The target is the regulatory protein RecX from a Flavobacteriales bacterium: MSQQDLDRNLERAKRYCARQERAHQEVRDKLYQWGLHRGDVEGLLSRLISDGFLNESRFAEHYAVSKLRQKGWGRMKIEHMLRAKKVSLPCIRLALDAIDQNEYWEVLDQQLRRSWERTHARTGVRREGLVKRYLMSRGFEDEAIEEALTRLKETGEP

The starting design is an 80-residue minibinder: MKRINELADKFKEAGYYPWVVKFGDNISLFVAPDDDDPGYDNTVEIVFYKDDDPPHDADGDFLYDLSNDEIVALVIELLQ

Backbone model:
Amino acid sequence: MSQQDLDRNLERAKRYCARQERAHQEVRDKLYQWGLHRGDVEGLLSRLISDGFLNESRFAEHYAVSKLRQKGWGRMKIEHMLRAKKVSLPCIRLALDAIDQNEYWEVLDQQLRRSWERTHARTGVRREGLVKRYLMSRGFEDEAIEEALTRLKETGEP
Amino acid sequence: MKRINELADKFKEAGYYPWVVKFGDNISLFVAPDDDDPGYDNTVEIVFYKDDDPPHDADGDFLYDLSNDEIVALVIELLQ
């Protein structure tokens, strides 16, 4: 690939990264889609990282906080999705640690109360089972769900 | 998986971007109006289970007795 073609693709990649935070693998895949080969892809990726357009720790933290706030995902689902994006384990750990614990509890309690209200036509163990299954599908830990259920029962919610 | 693959094919044919994620005992079908990263907020998620429990949307509304065509219509409506 000519230097002119590499410069054109670098500028294109900069714009792509500026639109939103990107995982390394996402940018790598996009560069392959544009027709670049491995050597040029890794070279441009290194340039983007060096120039600050691409930062996997920054991506992972934004992703974790955004998915908690916007989609109500718990840590297990956030971690699973970050692994699917090929984010490194150290970056994932830092991202999950960046989640404010009080905010995490607030989101969990809110999701639980909404699920509880939606299942009021059920009773007892069946209702709790449906709520727990839903919250596990959102990626909340079993222990956190059980603690949140205990808090709900202490408020006397019907 | 046959139902979910059929749904994904229907979404692709309709011009949408589906992808499937396995997570524990459930399978999520995500659908977006474009092929950008799902970090954009305009993505719909339907959760399926391997057992007889009904699928649900991201808000926990269970989708009792819906056909594949009805699910496609619902998701497209939500994406508009």

The site on RecX is mostly helical and rich in positive charge, including R19, K71, K77, R118, R133 and R138. Among these lie W73, M76, M81 and Y134, which offer surfaces for hydrophobic packing. Nothing here is measured in a lab: the structures are predicted, and each outcome is a model's assessment of the interface. Below, substituted positions belong to the binder, and the residues they touch belong to the target.

Does Y17D+W19Y+D25L improve or worsen binding? None of these positions, W19 on the first strand and the others in loops, has a steady target contact. The prediction is an improvement, making this the best design so far. The new side chains make no steady contacts either, so the cause is unclear, though binder D36 trades target R19 for K30 and binder D37 settles against Y16.

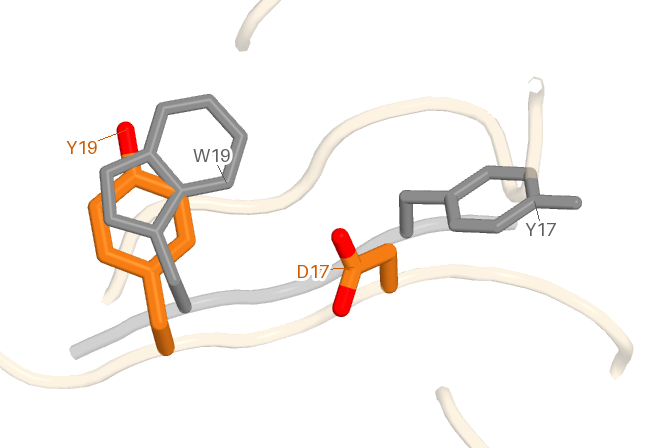
W19Y and Y17D, with old side chains gray and new ones orange; target residues, blue in close-ups, are too distant to appear. Throughout, dashed lines are the polar contacts of just the one model drawn; the text counts only contacts that most of the models share.

How does F30Y+Y40I+E45N fare against the best design so far? F30, on the second strand, rests on W73 and M81; loop residue Y40 meets Q20 and F59; and E45, on the third strand, forms salt bridges with K77 and R138. It fares far worse, with no reliable modelled pose. Removing the charge between two basic residues is a plausible cause.

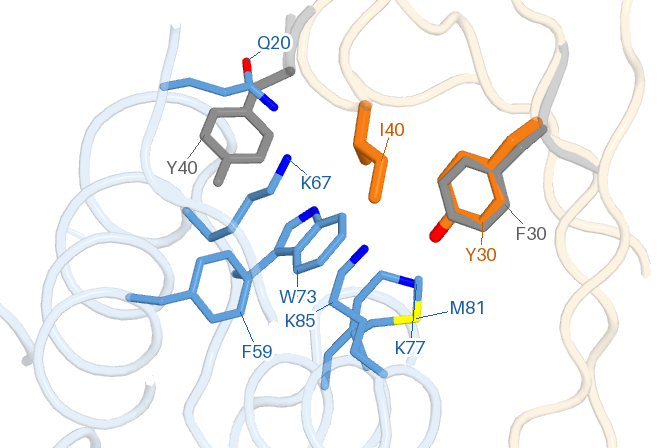
Y40I and F30Y overlaid on the earlier pose, near target F59, W73 and M81.

Does A58T+D61E+F62I hold on more tightly? In this loop, A58's backbone hydrogen-bonds to Y134, D61 grazes R118, and F62 lies against T119 and L130. No, the predicted grip loosens greatly. T58 loses its bond and I62 moves to R118, suggesting that the branched side chains unsettle the loop.

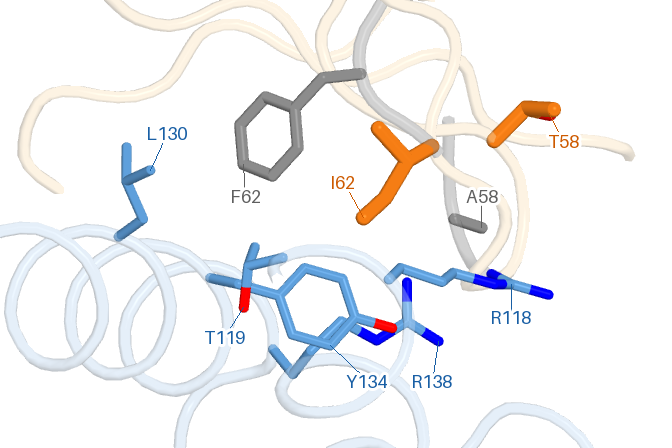
F62I and A58T near target R118, L130 and Y134.

Would skipping E45D+Y49D+D59A mean missing a better binder? E45 bridges K77 and R138, Y49 packs against R133 and bonds to its backbone, and D59's backbone bonds to R118. No, predicted binding declines sharply. D45 keeps only K77, probably being too short to reach both partners, while D49 trades ring packing for a salt bridge with R133.

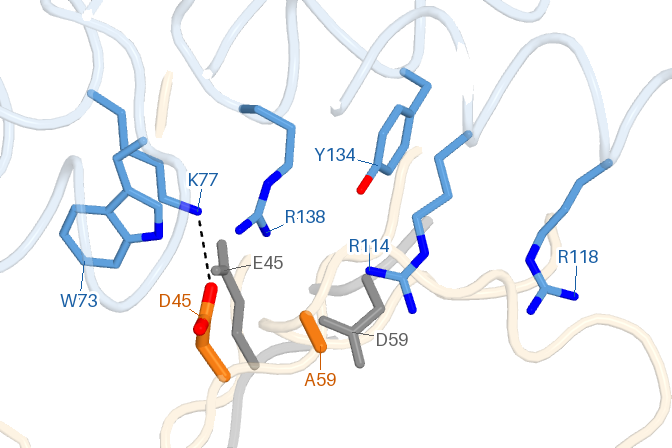
E45D and D59A near target K77, R118 and R138.

What's the verdict on D57E+D59E+F62L? D57 brushes Y134, D59 bonds to R118, and F62 covers T119 and L130. Unfavorable: predicted binding is weaker. E57 and E59 gain salt bridges with R138 and K71, but these apparently cannot offset losses such as L62 leaving the phenylalanine's patch.

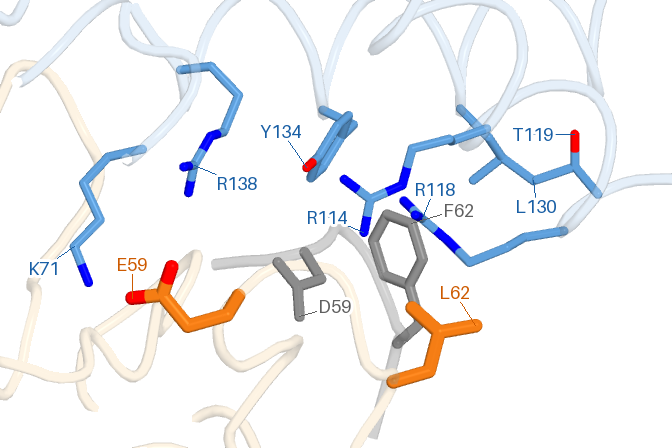
D59E and F62L near target K71, R118 and L130.

Does D37Y+P54D+D59N push affinity up or down? Loop residue D37 touches Y16 and pairs with R19 and R22, P54 skims R126 and L130, and D59 bonds to R118. Far down, by prediction. N59 keeps its backbone bond while Y37 and D54 lose contact, but no single cause stands out.

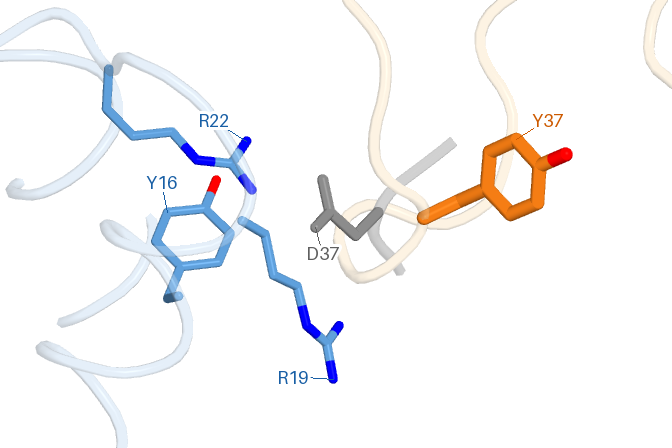
D37Y near target Y16, R19 and R22.

Does F23V+Y49R+D51E help or hurt? F23, on the first strand, nestles against M76, K77, H80 and G139, while Y49 and D51 both hold R133. It is predicted to hurt badly, leaving no dependable pose. Valine probably underfills F23's space, and R49 would bring positive charge toward an arginine.

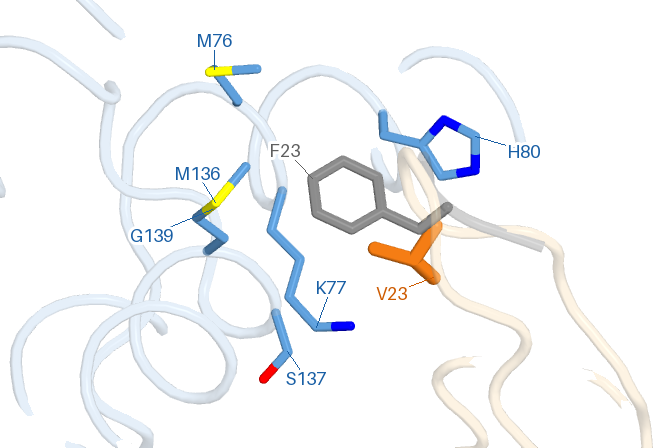
F23V overlaid on the earlier pose, near target M76, K77 and H80.

How does F23M+H56Y+D61Q compare? F23 occupies the patch around M76, H56 leans on Y134, and D61 just reaches R118. It fares worse in the model. Y56 adds hydrogen bonds to R118 and S137, but M23 leaves M76 and G139 for M81, hinting that a flexible chain replaces the ring poorly.

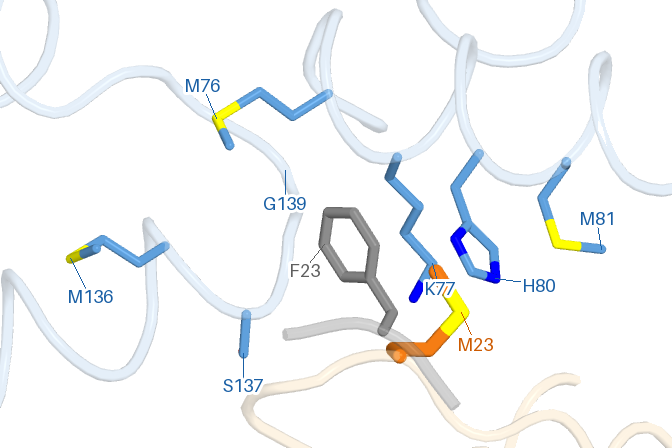
F23M near target M76, H80, M81 and G139.

Does P33L+D37L+Y49D tighten the hold? P33 has no steady partner, D37 pairs with R19 and R22, and Y49 rests on R133. No, the modelled hold is far looser. The pose shifts, L37 only skims Q20 and E26, and D49's salt bridge with R133 again seems a poor exchange for tyrosine.

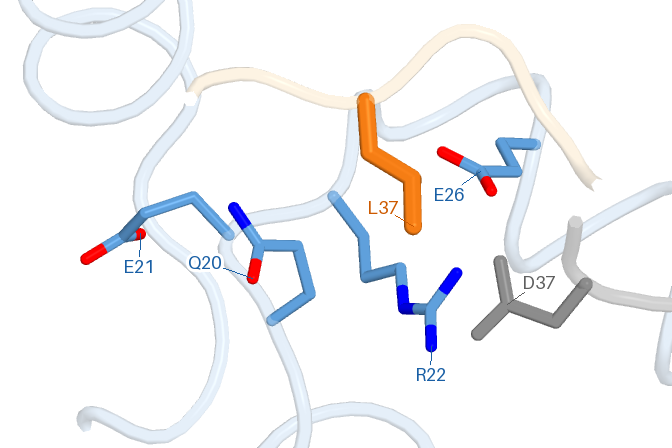
D37L near target Q20, R22 and E26, with the old binder overlaid on the new pose.

Would passing over F23L+D37S+Y49L cost us a better binder? The old residues touch the M76 patch, the R19 and R22 pair, and R133, respectively. No, computed binding drops steeply. S37 loses contact, L49 stays on R133, and L23 retains only K77. Binder K22 also loses its backbone bond to H80, so the smaller leucine may seat this strand poorly.

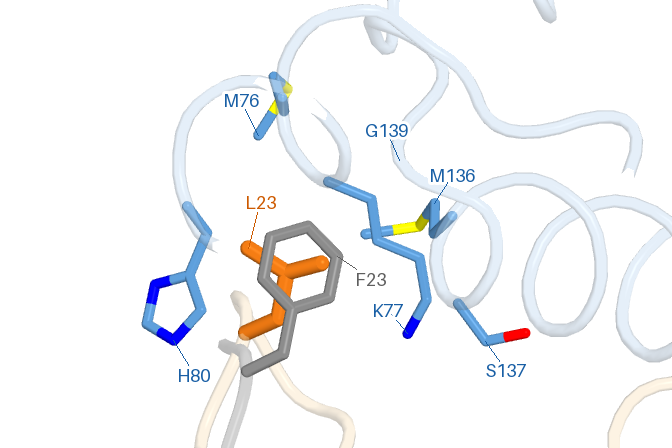
F23L near target M76, K77 and H80.

What's the call on Y49F+D53L+A58L? Y49 holds R133, D53 forms salt bridges with R126 and R133, and A58 bonds to Y134. Strongly unfavorable, the model says. F49 still packs against R133, but L53 cannot pair with arginines and L58 moves to K71 and R138. Binder F62 loses its packing too, suggesting a displaced loop.

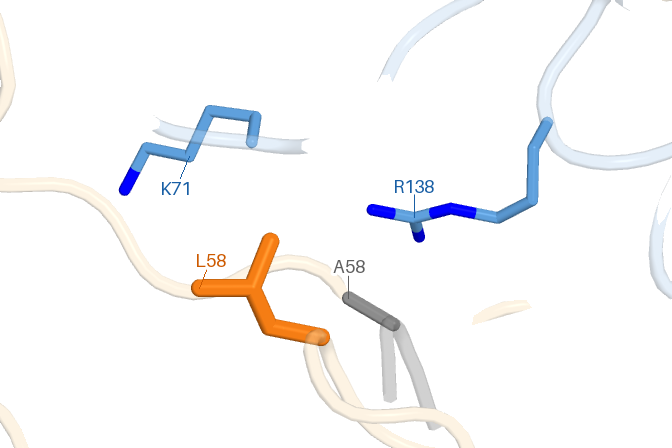
A58L near target K71 and R138.

Does D35E+T43E+V47F move affinity up or down? D35 has no steady contact, T43 grazes K71, and V47, on the third strand, just reaches S137 and R138. Up, by prediction, and this becomes the best design so far. F47 spreads across Y134, S137 and R138, E43 makes a backbone bond to K71, and E35 stays free. The ring plausibly fills space that valine left open, though its contribution is not isolated.

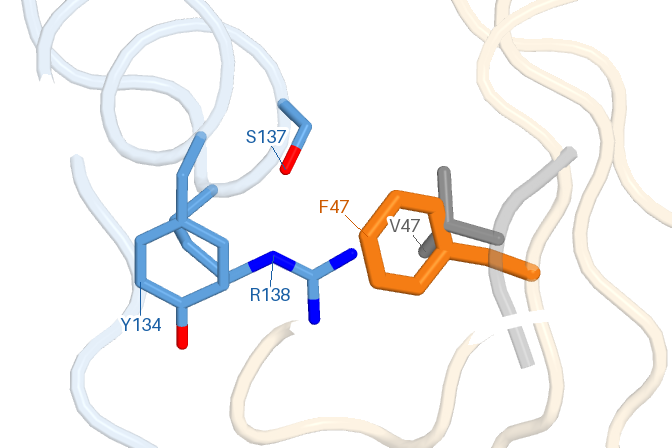
V47F near target Y134, S137 and R138.

Does D37L+Y64D+N68T improve or worsen binding? D37 touches Y16, R19 and R22, while Y64 and the helical N68 have no steady partners. Neither; the prediction looks neutral, so the best design so far stays. L37 loses those contacts, so they seem dispensable here, perhaps because binder E35 picks up target K30.

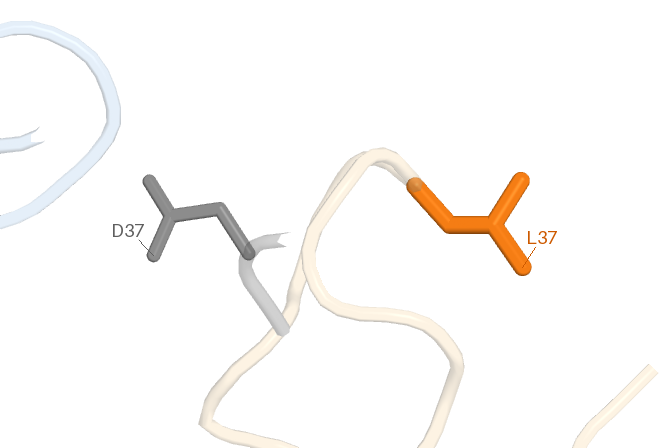
D37L with the old binder overlaid on the new pose and no target residue near enough to draw.

How does P38R+G39N+D41N fare? P38 and G39 brush Q20, while D41 engages S66, K67, Q70 and K71. About equally in the model, and it is not carried forward. N41 keeps only S66, but R38's backbone bonds to Q20 and binder E43 takes over the salt bridge with K67, which may compensate.

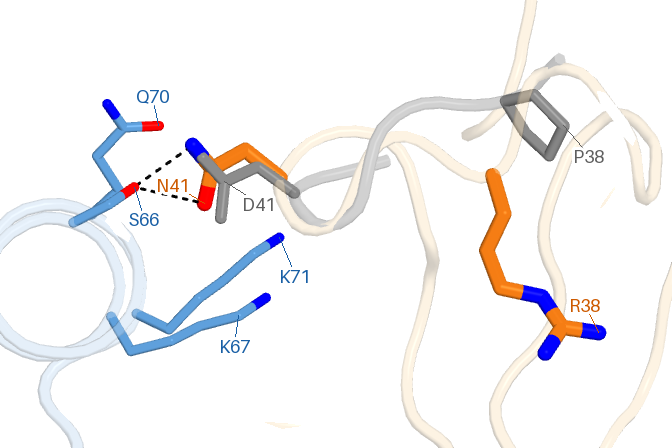
D41N and P38R, with target S66, K67, Q70 and K71.

Does Y19F+E45F+A58N grip more tightly? Y19 skims M81, E45 bridges K77 and R138, and A58 bonds to Y134. No, the predicted grip is far weaker, and no trustworthy pose emerges. A bulky, uncharged ring probably suits E45's basic neighbors poorly.

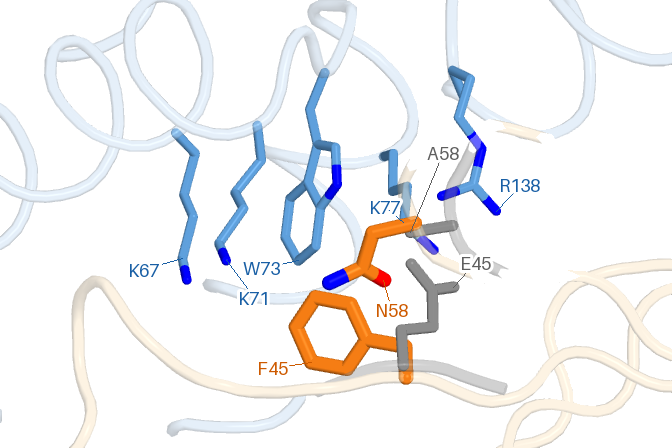
E45F and A58N overlaid on the earlier pose, near target K71, K77 and R138.

Would leaving out P38F+Y40H+E45D mean missing a better binder? P38 grazes Q20, E45 holds its basic pair, and Y40 lies against Q20, F59, Y63 and K85 while bonding to E26 and K67. No, predicted binding falls a long way. F38 makes no steady contact, H40 gives up Y63 and K85, and D45 forms no salt bridge, suggesting again that reach matters alongside charge.

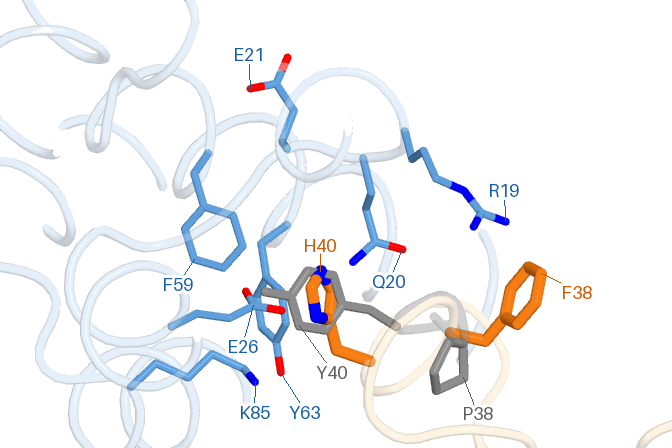
Y40H and P38F near target Q20, E26, F59 and Y63.

What's the verdict on F30W+E45M+A58L? F30 sits on W73 and M81, E45 pairs with K77 and R138, and A58 bonds to Y134. Very unfavorable: the model cannot place the binder with confidence. Methionine has length but no charge, and the larger residues may add crowding.

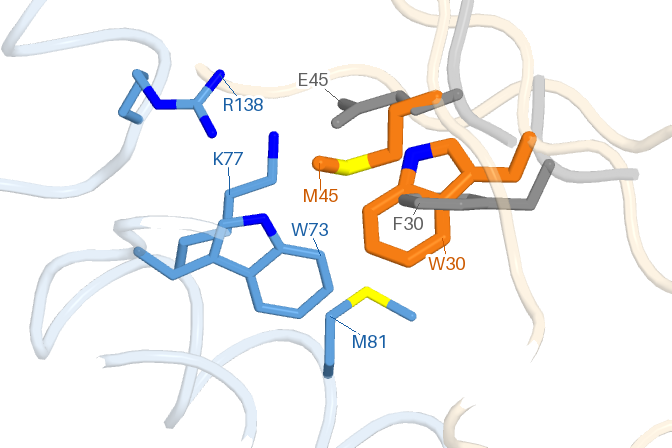
F30W and E45M overlaid on the earlier pose, near target W73, K77, M81 and R138.

Does F23W+N26V+F30Y raise or lower affinity? F23 covers the M76 patch, N26 touches S137, and F30 meets W73 and M81. It lowers the predicted affinity. All keep their partners and Y30 adds a hydrogen bond to K77, so these contacts don't explain the decline.

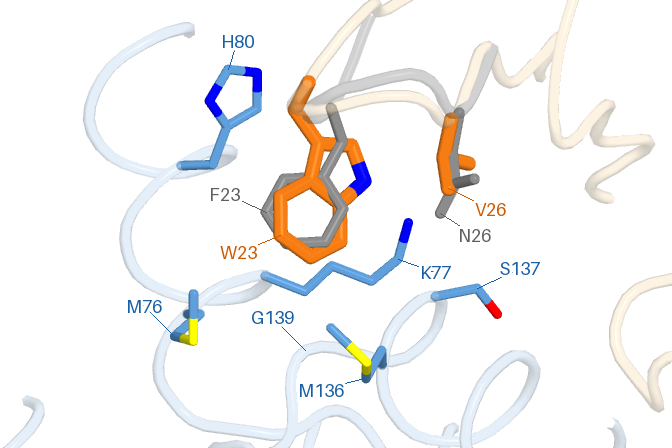
F23W and N26V near target M76, H80 and S137.

Does D41E+E45K+A58S help or hurt? D41 engages S66, K67, Q70 and K71, E45 bridges K77 and R138, and A58 bonds to Y134. It hurts predicted binding severely, with no convincing pose. Lysine at 45 would likely be repelled by both of the glutamate's partners.

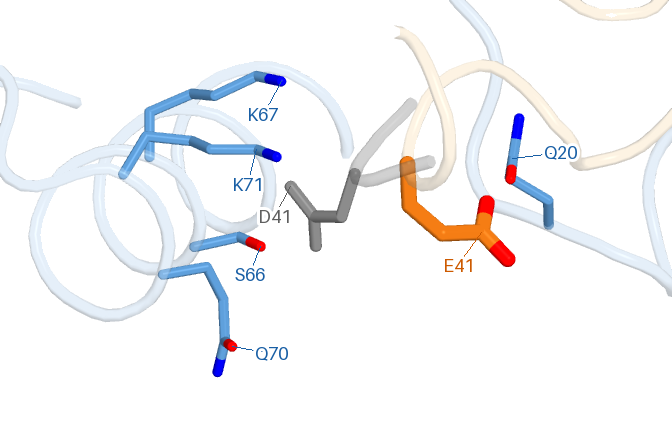
D41E overlaid on the earlier pose, near target S66, K67, Q70 and K71.

The best design overall carries Y17D+W19Y+D25L and D35E+T43E+V47F. Its modelled interface is confident, and it is predicted to bind far better than the start: MKRINELADKFKEAGYDPYVVKFGLNISLFVAPDEDDPGYDNEVEIFFYKDDDPPHDADGDFLYDLSNDEIVALVIELLQ

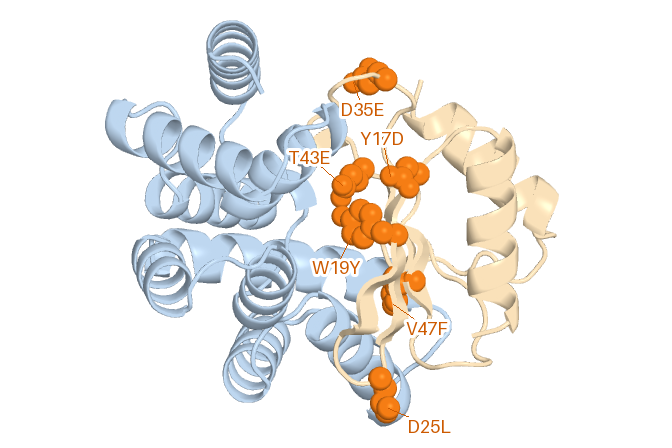
The final complex, with the target pale blue, the binder pale orange and the changed side chains as orange spheres.

So what does RecX want? Substitutions always came in groups, so each preference is an inference. The predictions favor aromatic rings on the binder: F23 against target M76, K77 and H80; F30 on W73 and M81; Y40 by F59 and Y63; F47 across Y134, S137 and R138; and Y49 on R133. They also favor glutamate at binder position 45, with the charge and length to bridge target K77 and R138, and a small alanine at 58, whose backbone bonds to Y134. Every design that replaces E45, Y49 or A58 is predicted to be far worse.

The binder's D37 and D41 look more negotiable, possibly because nearby acids can step in. The predictions argue against shrinking the rings, enlarging A58, and shortening, neutralizing or reversing E45. Even on this positively charged surface, extra salt bridges do not appear to make up for lost packing.